# Side-chain replacements in a nanobody against a DUF433 domain-containing protein

The binder, a nanobody (VHH), covers a largely helical surface of a DUF433 domain-containing protein from the Terrabacteria group. This surface combines a hydrophobic patch, several charged side chains, and a helix and loop near the C terminus.

Target sequence: MDAHPGIIFRPGPGGRRAGLPGGPDVWEVVRVLRDIEARDEAAIEKTAKLTGLAVYQARTAARYYQEFTNEVDAWIAEVDRQAEEAYPHRTAR

Starting nanobody: EVQLVESGGGLVQTGDSLRLSCAASGSTGIIFRMAWFRQAPGKQRELVARVKLLGKADYADFAKVRFTISRDTAKQTVYLQMSSLRPEDTAVYYCAVDQSGRNYWGQGTQVTVSS

Co-folded model of the target and the binder:
Amino acid sequence: MDAHPGIIFRPGPGGRRAGLPGGPDVWEVVRVLRDIEARDEAAIEKTAKLTGLAVYQARTAARYYQEFTNEVDAWIAEVDRQAEEAYPHRTAR
Amino acid sequence: EVQLVESGGGLVQTGDSLRLSCAASGSTGIIFRMAWFRQAPGKQRELVARVKLLGKADYADFAKVRFTISRDTAKQTVYLQMSSLRPEDTAVYYCAVDQSGRNYWGQGTQVTVSS
């Protein structure tokens, strides 16, 4: 049942979305993590501080990302693409 | 659900400065990005500036020199400092946030710049 401790899966238009119980989706946390210059544990700690998560939650998201990098990156890319299309001067009618 | 309240608009004269504020409440997720847009009468809404959680800001060309965006993550508030205001800056200014891939919008605050 819990192949990924600390992760739940939510349905989404592009397939499953990994998430933290009672918290954000993994892609949301990784979006922040990827912008940080620090590496390894320092990046996880800074991510937790910026997102309001406990360090163990940020670490859980980071470990999921290491195993399913393409899945998470694809989700972030799609969210970023949709955000550009939703800009008012492009999509406001 | 995220609710946004803009403030700081008003009637000012050419050359004046004005500071807009937008407070977000009811957030249940990560607000990755906060932004200001504006819409003048008869025109489409356009980006003024946006700022990420880490503080990186991006500006429209017309805003690069005269406007500064900033955010206070602890207060979940975004600011727009506008300097050297011109009549063409007259518009309704809207706050927007990106939470969990969704865009939430405020009601807008009117800025009117007279000659």
């Amino acid at each position: 049942m819990d192949a990924h401790p600390g992760i739940i899966f939510r349905p989404g238009p592009g397939g499953r979305r990994a998430g933290l119980p009672g918290g954000p989706d993994v892609w949301e946390v990784v979006r922040v993590l990827r912008d940080i210059e620090a590496r390894d544990e320092a990046a996880i700690e800074k991510t937790a501080k910026l997102t309001g998560l406990a360090v163990y939650q940020a670490r859980t998201a980071a470990r999921y990302y290491q195993e399913f990098t393409n899945e998470v990156d694809a989700w972030i890319a799609e969210v970023d693409r949709q955000a550009e299309e939703a800009y008012p001067h492009r999509t406001a009618r | 659900e995220v609710q946004l309240v803009e403030s700081g608009g008003g009637l000012v004269q050419t050359g004046d400065s004005l500071r807009l504020s937008c407070a977000a409440s009811g957030s249940t997720g990560i607000i990755f990005r906060m932004a200001w847009f504006r819409q003048a009468p008869g025109k489409q809404r356009e980006l003024v500036a946006r700022v990420k959680l880490l503080g990186k800001a991006d500006y429209a060309d017309f805003a690069k020199v005269r406007f500064t965006i900033s955010r206070d993550t602890a207060k979940q508030t975004v600011y727009l400092q506008m300097s050297s205001l011109r009549p063409e800056d007259t518009a309704v200014y809207y706050c927007a946030v990106d939470q969990s891939g969704r865009n939430y919008w405020g009601q807008g605050t009117q800025v009117t710049v007279s000659s």

Each chain is numbered sequentially, without an antibody numbering scheme. Initially, the binder's CDR1 and CDR2 loops cover target V32, L50 and T51, CDR3 meets target E28 and R31, and the framework rests against target Y87 and P88. All structures are computed, and binding effects are judged by a model's score for the interface rather than measured.

## 1. I30S

Replacing I30 in CDR1 with serine gives a candidate inferior to the starting design by the score. The isoleucine lies against target P24, E28 and T51, whereas with serine the model cannot place the binder reliably. A small polar group probably covers this patch too poorly. The starting sequence remains the working design.

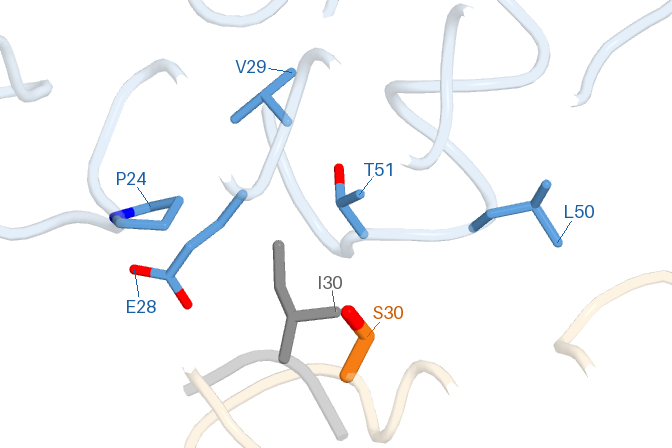
I30S beside target P24, E28 and T51, with the old side chain gray, the new one orange and target residues blue. Only one of the repeated predictions is pictured each time, with dashes for its possible hydrogen bonds; the description keeps to bonds found in a majority of the models.

## 2. L54K

The CDR2 replacement L54K is inferior by the score and is dropped. Leucine contacts target D35, I36 and L50. Lysine could in principle pair with D35, but no dependable binding geometry emerges. One possible cost is bringing a long, charged side chain next to the two hydrophobic residues.

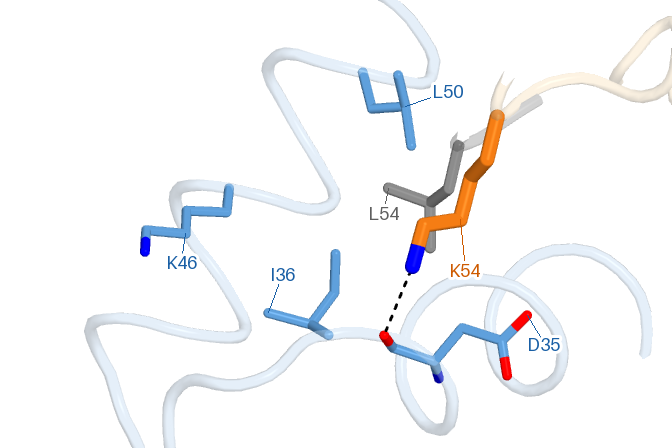
L54K with target D35, I36, K46 and L50.

## 3. S100M

With S100M in CDR3, the candidate scores as inferior, so serine stays. Its hydroxyl forms a hydrogen bond to target E28, which the bulkier methionine side chain cannot donate. That loss is a plausible cause, although the new complex is too uncertain to inspect.

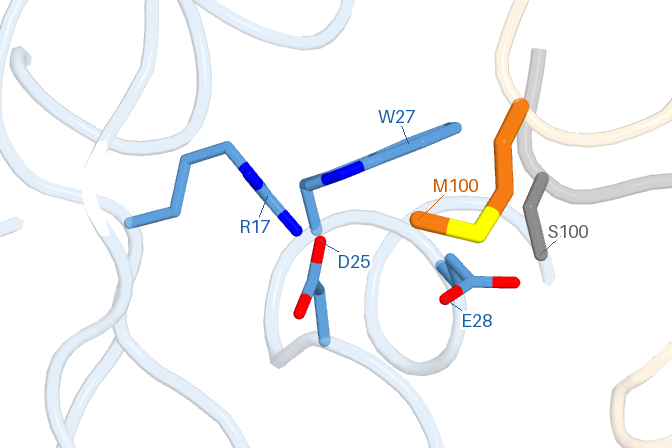
S100M laid onto the earlier design's pose, near target D25, W27 and E28.

## 4. D98T

D98T, also in CDR3, is inferior to the working design by the score and is discarded. Aspartate makes a salt bridge with target R31. The candidate has no trustworthy docked arrangement, but threonine is neutral and would leave the arginine without this countercharge.

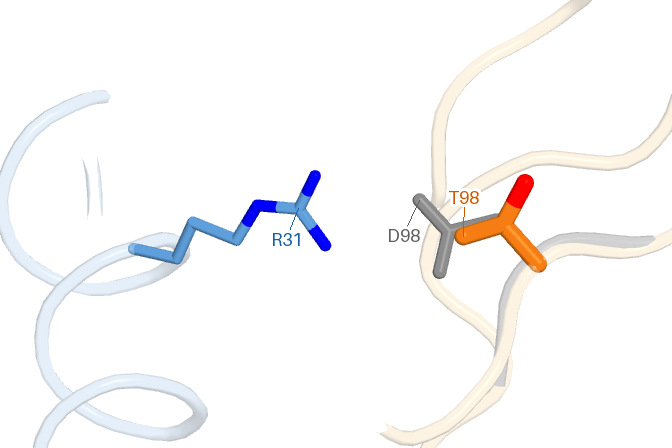
D98T superimposed on the earlier design's pose, with target R31.

## 5. F32I

By the score, isoleucine is inferior to phenylalanine at CDR1 position 32, and F32 is retained. The ring rests on target R31 and V32; after the replacement, the binder's placement is uncertain. A smaller, branched side chain presumably cannot match the flat face that an aromatic ring offers to arginine.

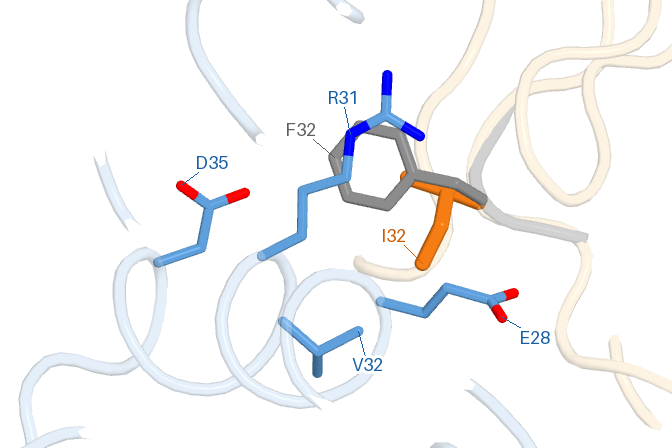
F32I overlaid on the earlier design's pose, with target E28, R31, V32 and D35.

## 6. S100T

The S100T candidate is inferior by the score and is set aside. Threonine keeps a hydroxyl like the one serine directs at target E28, yet the model finds no convincing complex. Together with S100M, this suggests that the CDR3 site is sensitive to size and shape, so a hydroxyl alone is insufficient.

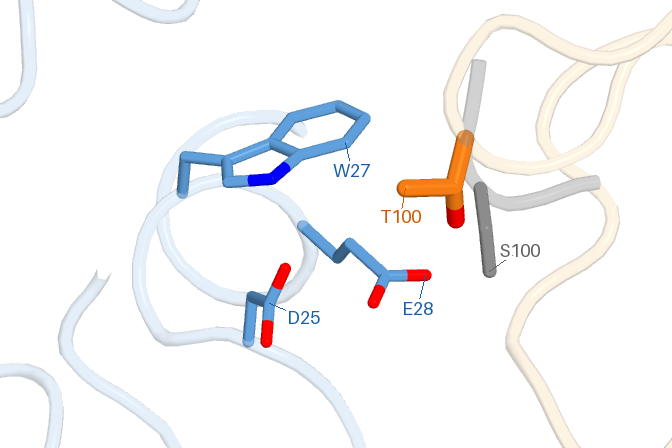
S100T laid onto the earlier design's pose, beside target D25, W27 and E28.

## 7. L53F

L53F in CDR2 yields an inferior score, leaving leucine in place. L53 sits against target V32 and L50. Phenylalanine is also hydrophobic, but its wider, rigid ring may fit this spot less well. The candidate's predicted structure is too unreliable to confirm that reading.

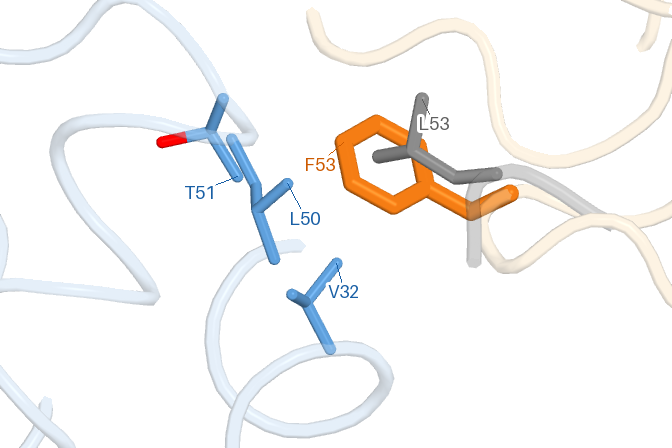
L53F with target V32, L50 and T51.

## 8. K52R

Exchanging K52 in CDR2 for arginine is inferior by the score, and lysine is kept. Lysine forms a salt bridge with target D35, while the arginine candidate has no well-defined binding mode. Since the charge is conserved, the difficulty may lie in the reach or shape of the broader guanidinium group.

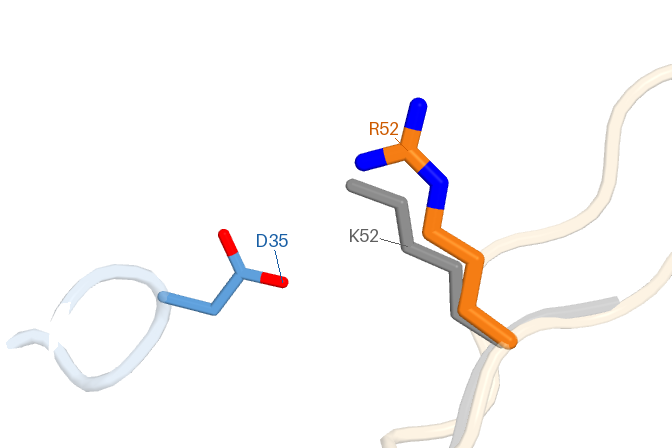
K52R superimposed on the earlier design's pose, with target D35.

## 9. D98E

D98E in CDR3 is far superior by the score and enters the working design. Both aspartate and glutamate form a salt bridge with target R31, so the contacts alone do not explain the size of the gain. The extra methylene may let the carboxylate meet the arginine at a better angle or with less strain in the loop.

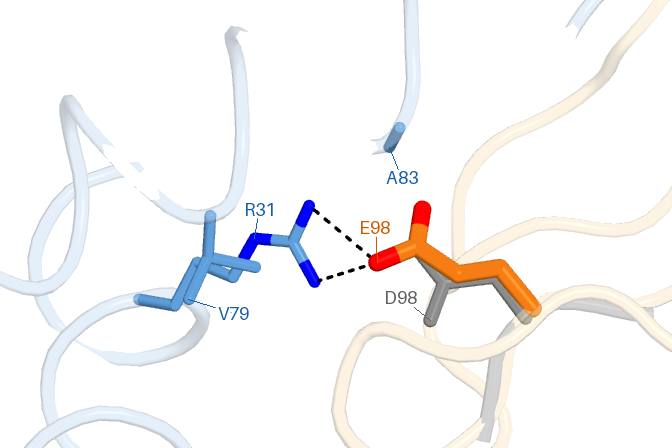
D98E with target R31, V79 and A83.

## 10. N103W

The CDR3 replacement N103W scores about level with the working design and is not adopted. Asparagine only grazes target A83, A86 and Y87. Tryptophan donates a hydrogen bond to the A83 backbone and lies against A86, Y87 and P88.

Elsewhere, binder L47, E98 and S100 gain contact with target Y87, A83 and W27, respectively, while binder R45 loses its contact with target P88. A more extensive set of contacts thus brings no clear gain in predicted binding.

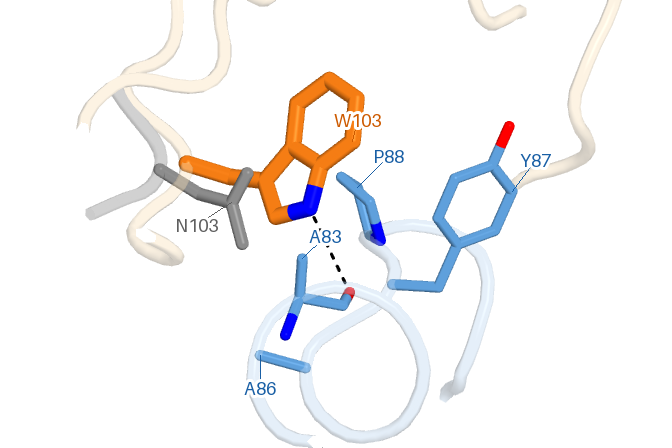
N103W beside target A83, A86, Y87 and P88.

## 11. G101V

Valine in place of G101 in CDR3 is far inferior by the score and is rejected. Glycine makes only marginal contact with target W27 and V79. Valine presses against W27, but the neighboring hydrogen bond from binder S100 to target E28 disappears. The branched side chain may disturb a loop shape that glycine permits.

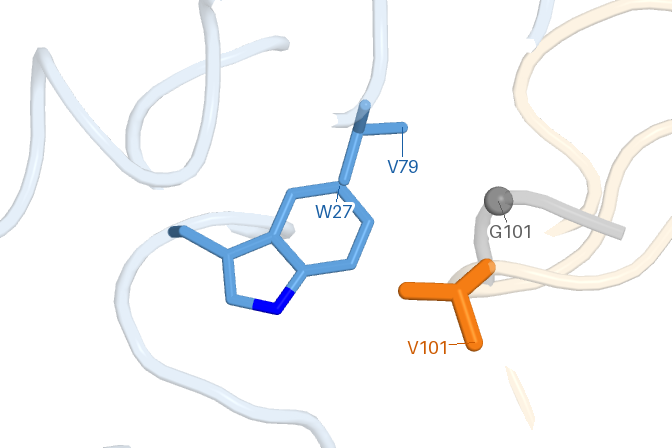
G101V with target W27 and V79.

## 12. F32G

F32G in CDR1 produces a candidate with an inferior score, and the working design is unchanged. Phenylalanine covers target R31 and V32, whereas glycine merely brushes R31. As with isoleucine, the result points to a need for a broad packing surface here.

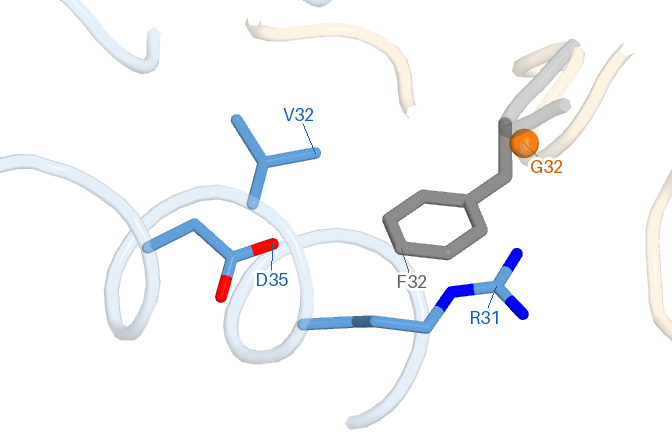
F32G with target R31, V32 and D35.

## 13. G101E

The score rates G101E as inferior, so glycine stays. Glutamate leans on target W27, where glycine only skims W27 and V79. Two chemically different side chains have now added this contact and lowered predicted binding, which suggests that glycine's small size or backbone freedom matters more.

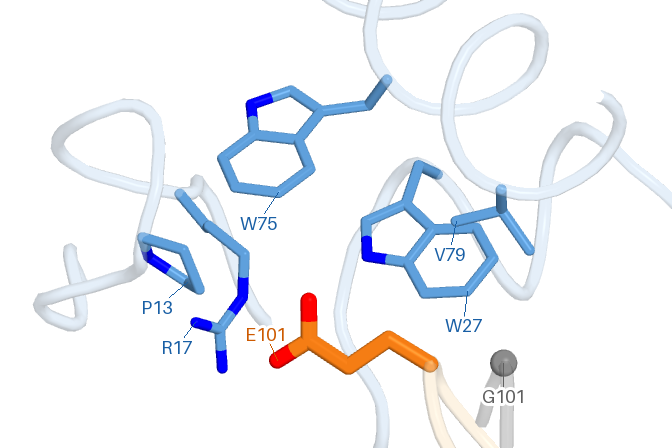
G101E among target R17, W27, W75 and V79.

## 14. F32W

Tryptophan at CDR1 position 32 is superior to phenylalanine by the score, and F32W joins D98E in the working design. The indole keeps the contacts with target R31 and V32 and extends to D35. Its larger aromatic face probably covers more of the helix, consistent with the poorer showing of isoleucine and glycine.

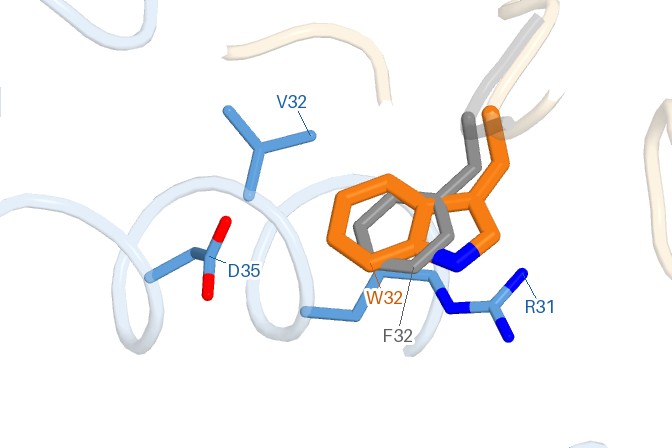
F32W beside target R31, V32 and D35.

## 15. L54A

The L54A candidate is superior by the score, and this CDR2 replacement is carried forward. Leucine packs against target D35, I36 and L50, which alanine scarcely reaches. However, binder K56 now settles against D35 and forms a hydrogen bond to its backbone. A small residue at position 54 may let the loop approach more favorably, an option that neither leucine nor the lysine tried earlier would offer.

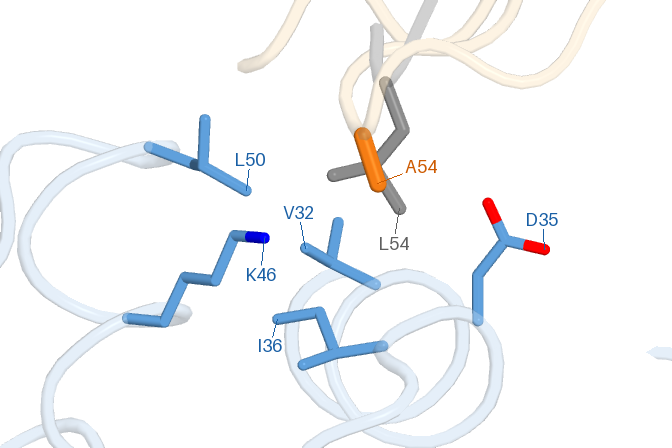
L54A with target V32, D35, I36 and L50.

## 16. E98F

E98F in CDR3 is inferior to the working design by the score, and glutamate is retained. Phenylalanine removes a negative charge near target D80 and contacts target V79 and A83, but it gives up the salt bridge with R31.

Binder W32 also trades its packing against target V32 and D35 for a hydrogen bond to D35, and binder R33 loses a salt bridge with target E84. The new hydrophobic contact apparently fails to offset these losses, and the result agrees with D98T in favoring an acid here.

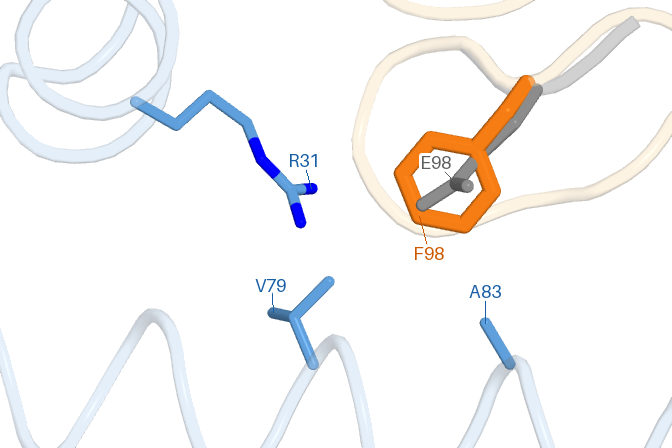
E98F with target R31, V79 and A83.

## Final design and target preferences

The best design carries F32W, L54A and D98E. It is far superior to the starting nanobody by the score, and its interface is predicted with confidence.

Final sequence: EVQLVESGGGLVQTGDSLRLSCAASGSTGIIWRMAWFRQAPGKQRELVARVKLAGKADYADFAKVRFTISRDTAKQTVYLQMSSLRPEDTAVYYCAVEQSGRNYWGQGTQVTVSS

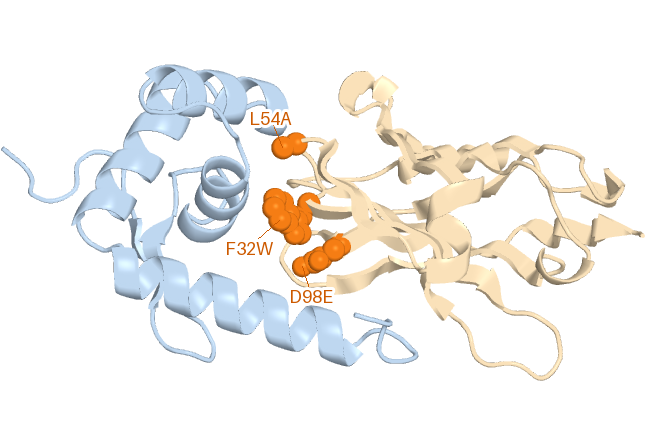
The whole final complex, with the target pale blue, the binder pale orange and the side chains changed by F32W, L54A and D98E as orange spheres.

The predictions favor a large aromatic side chain at binder position 32, spanning target R31, V32 and D35. They favor aliphatic residues around it, with binder I30 against target P24, E28 and T51, and binder L53 against target V32 and L50.

Among polar contacts, the preferred arrangement pairs binder E98 with target R31, binder S100 with target E28, and binder K52 with target D35. Binder K56 also forms a salt bridge with D35 in the final model. Toward the target's C terminus, binder R33 and R50 pair with E84, while framework residues F37, Q44, R45 and W105 cover the target stretch from Y87 to H89. Neither these positions nor K56 are varied, so their preferences remain open.

The predictions also favor small residues at two binder positions: alanine at 54 and glycine at 101. They disfavor removing the acid at 98, shrinking the side chain at 30 or 32, adding bulk at 53, 100 or 101, and introducing lysine at 54 or arginine at 52.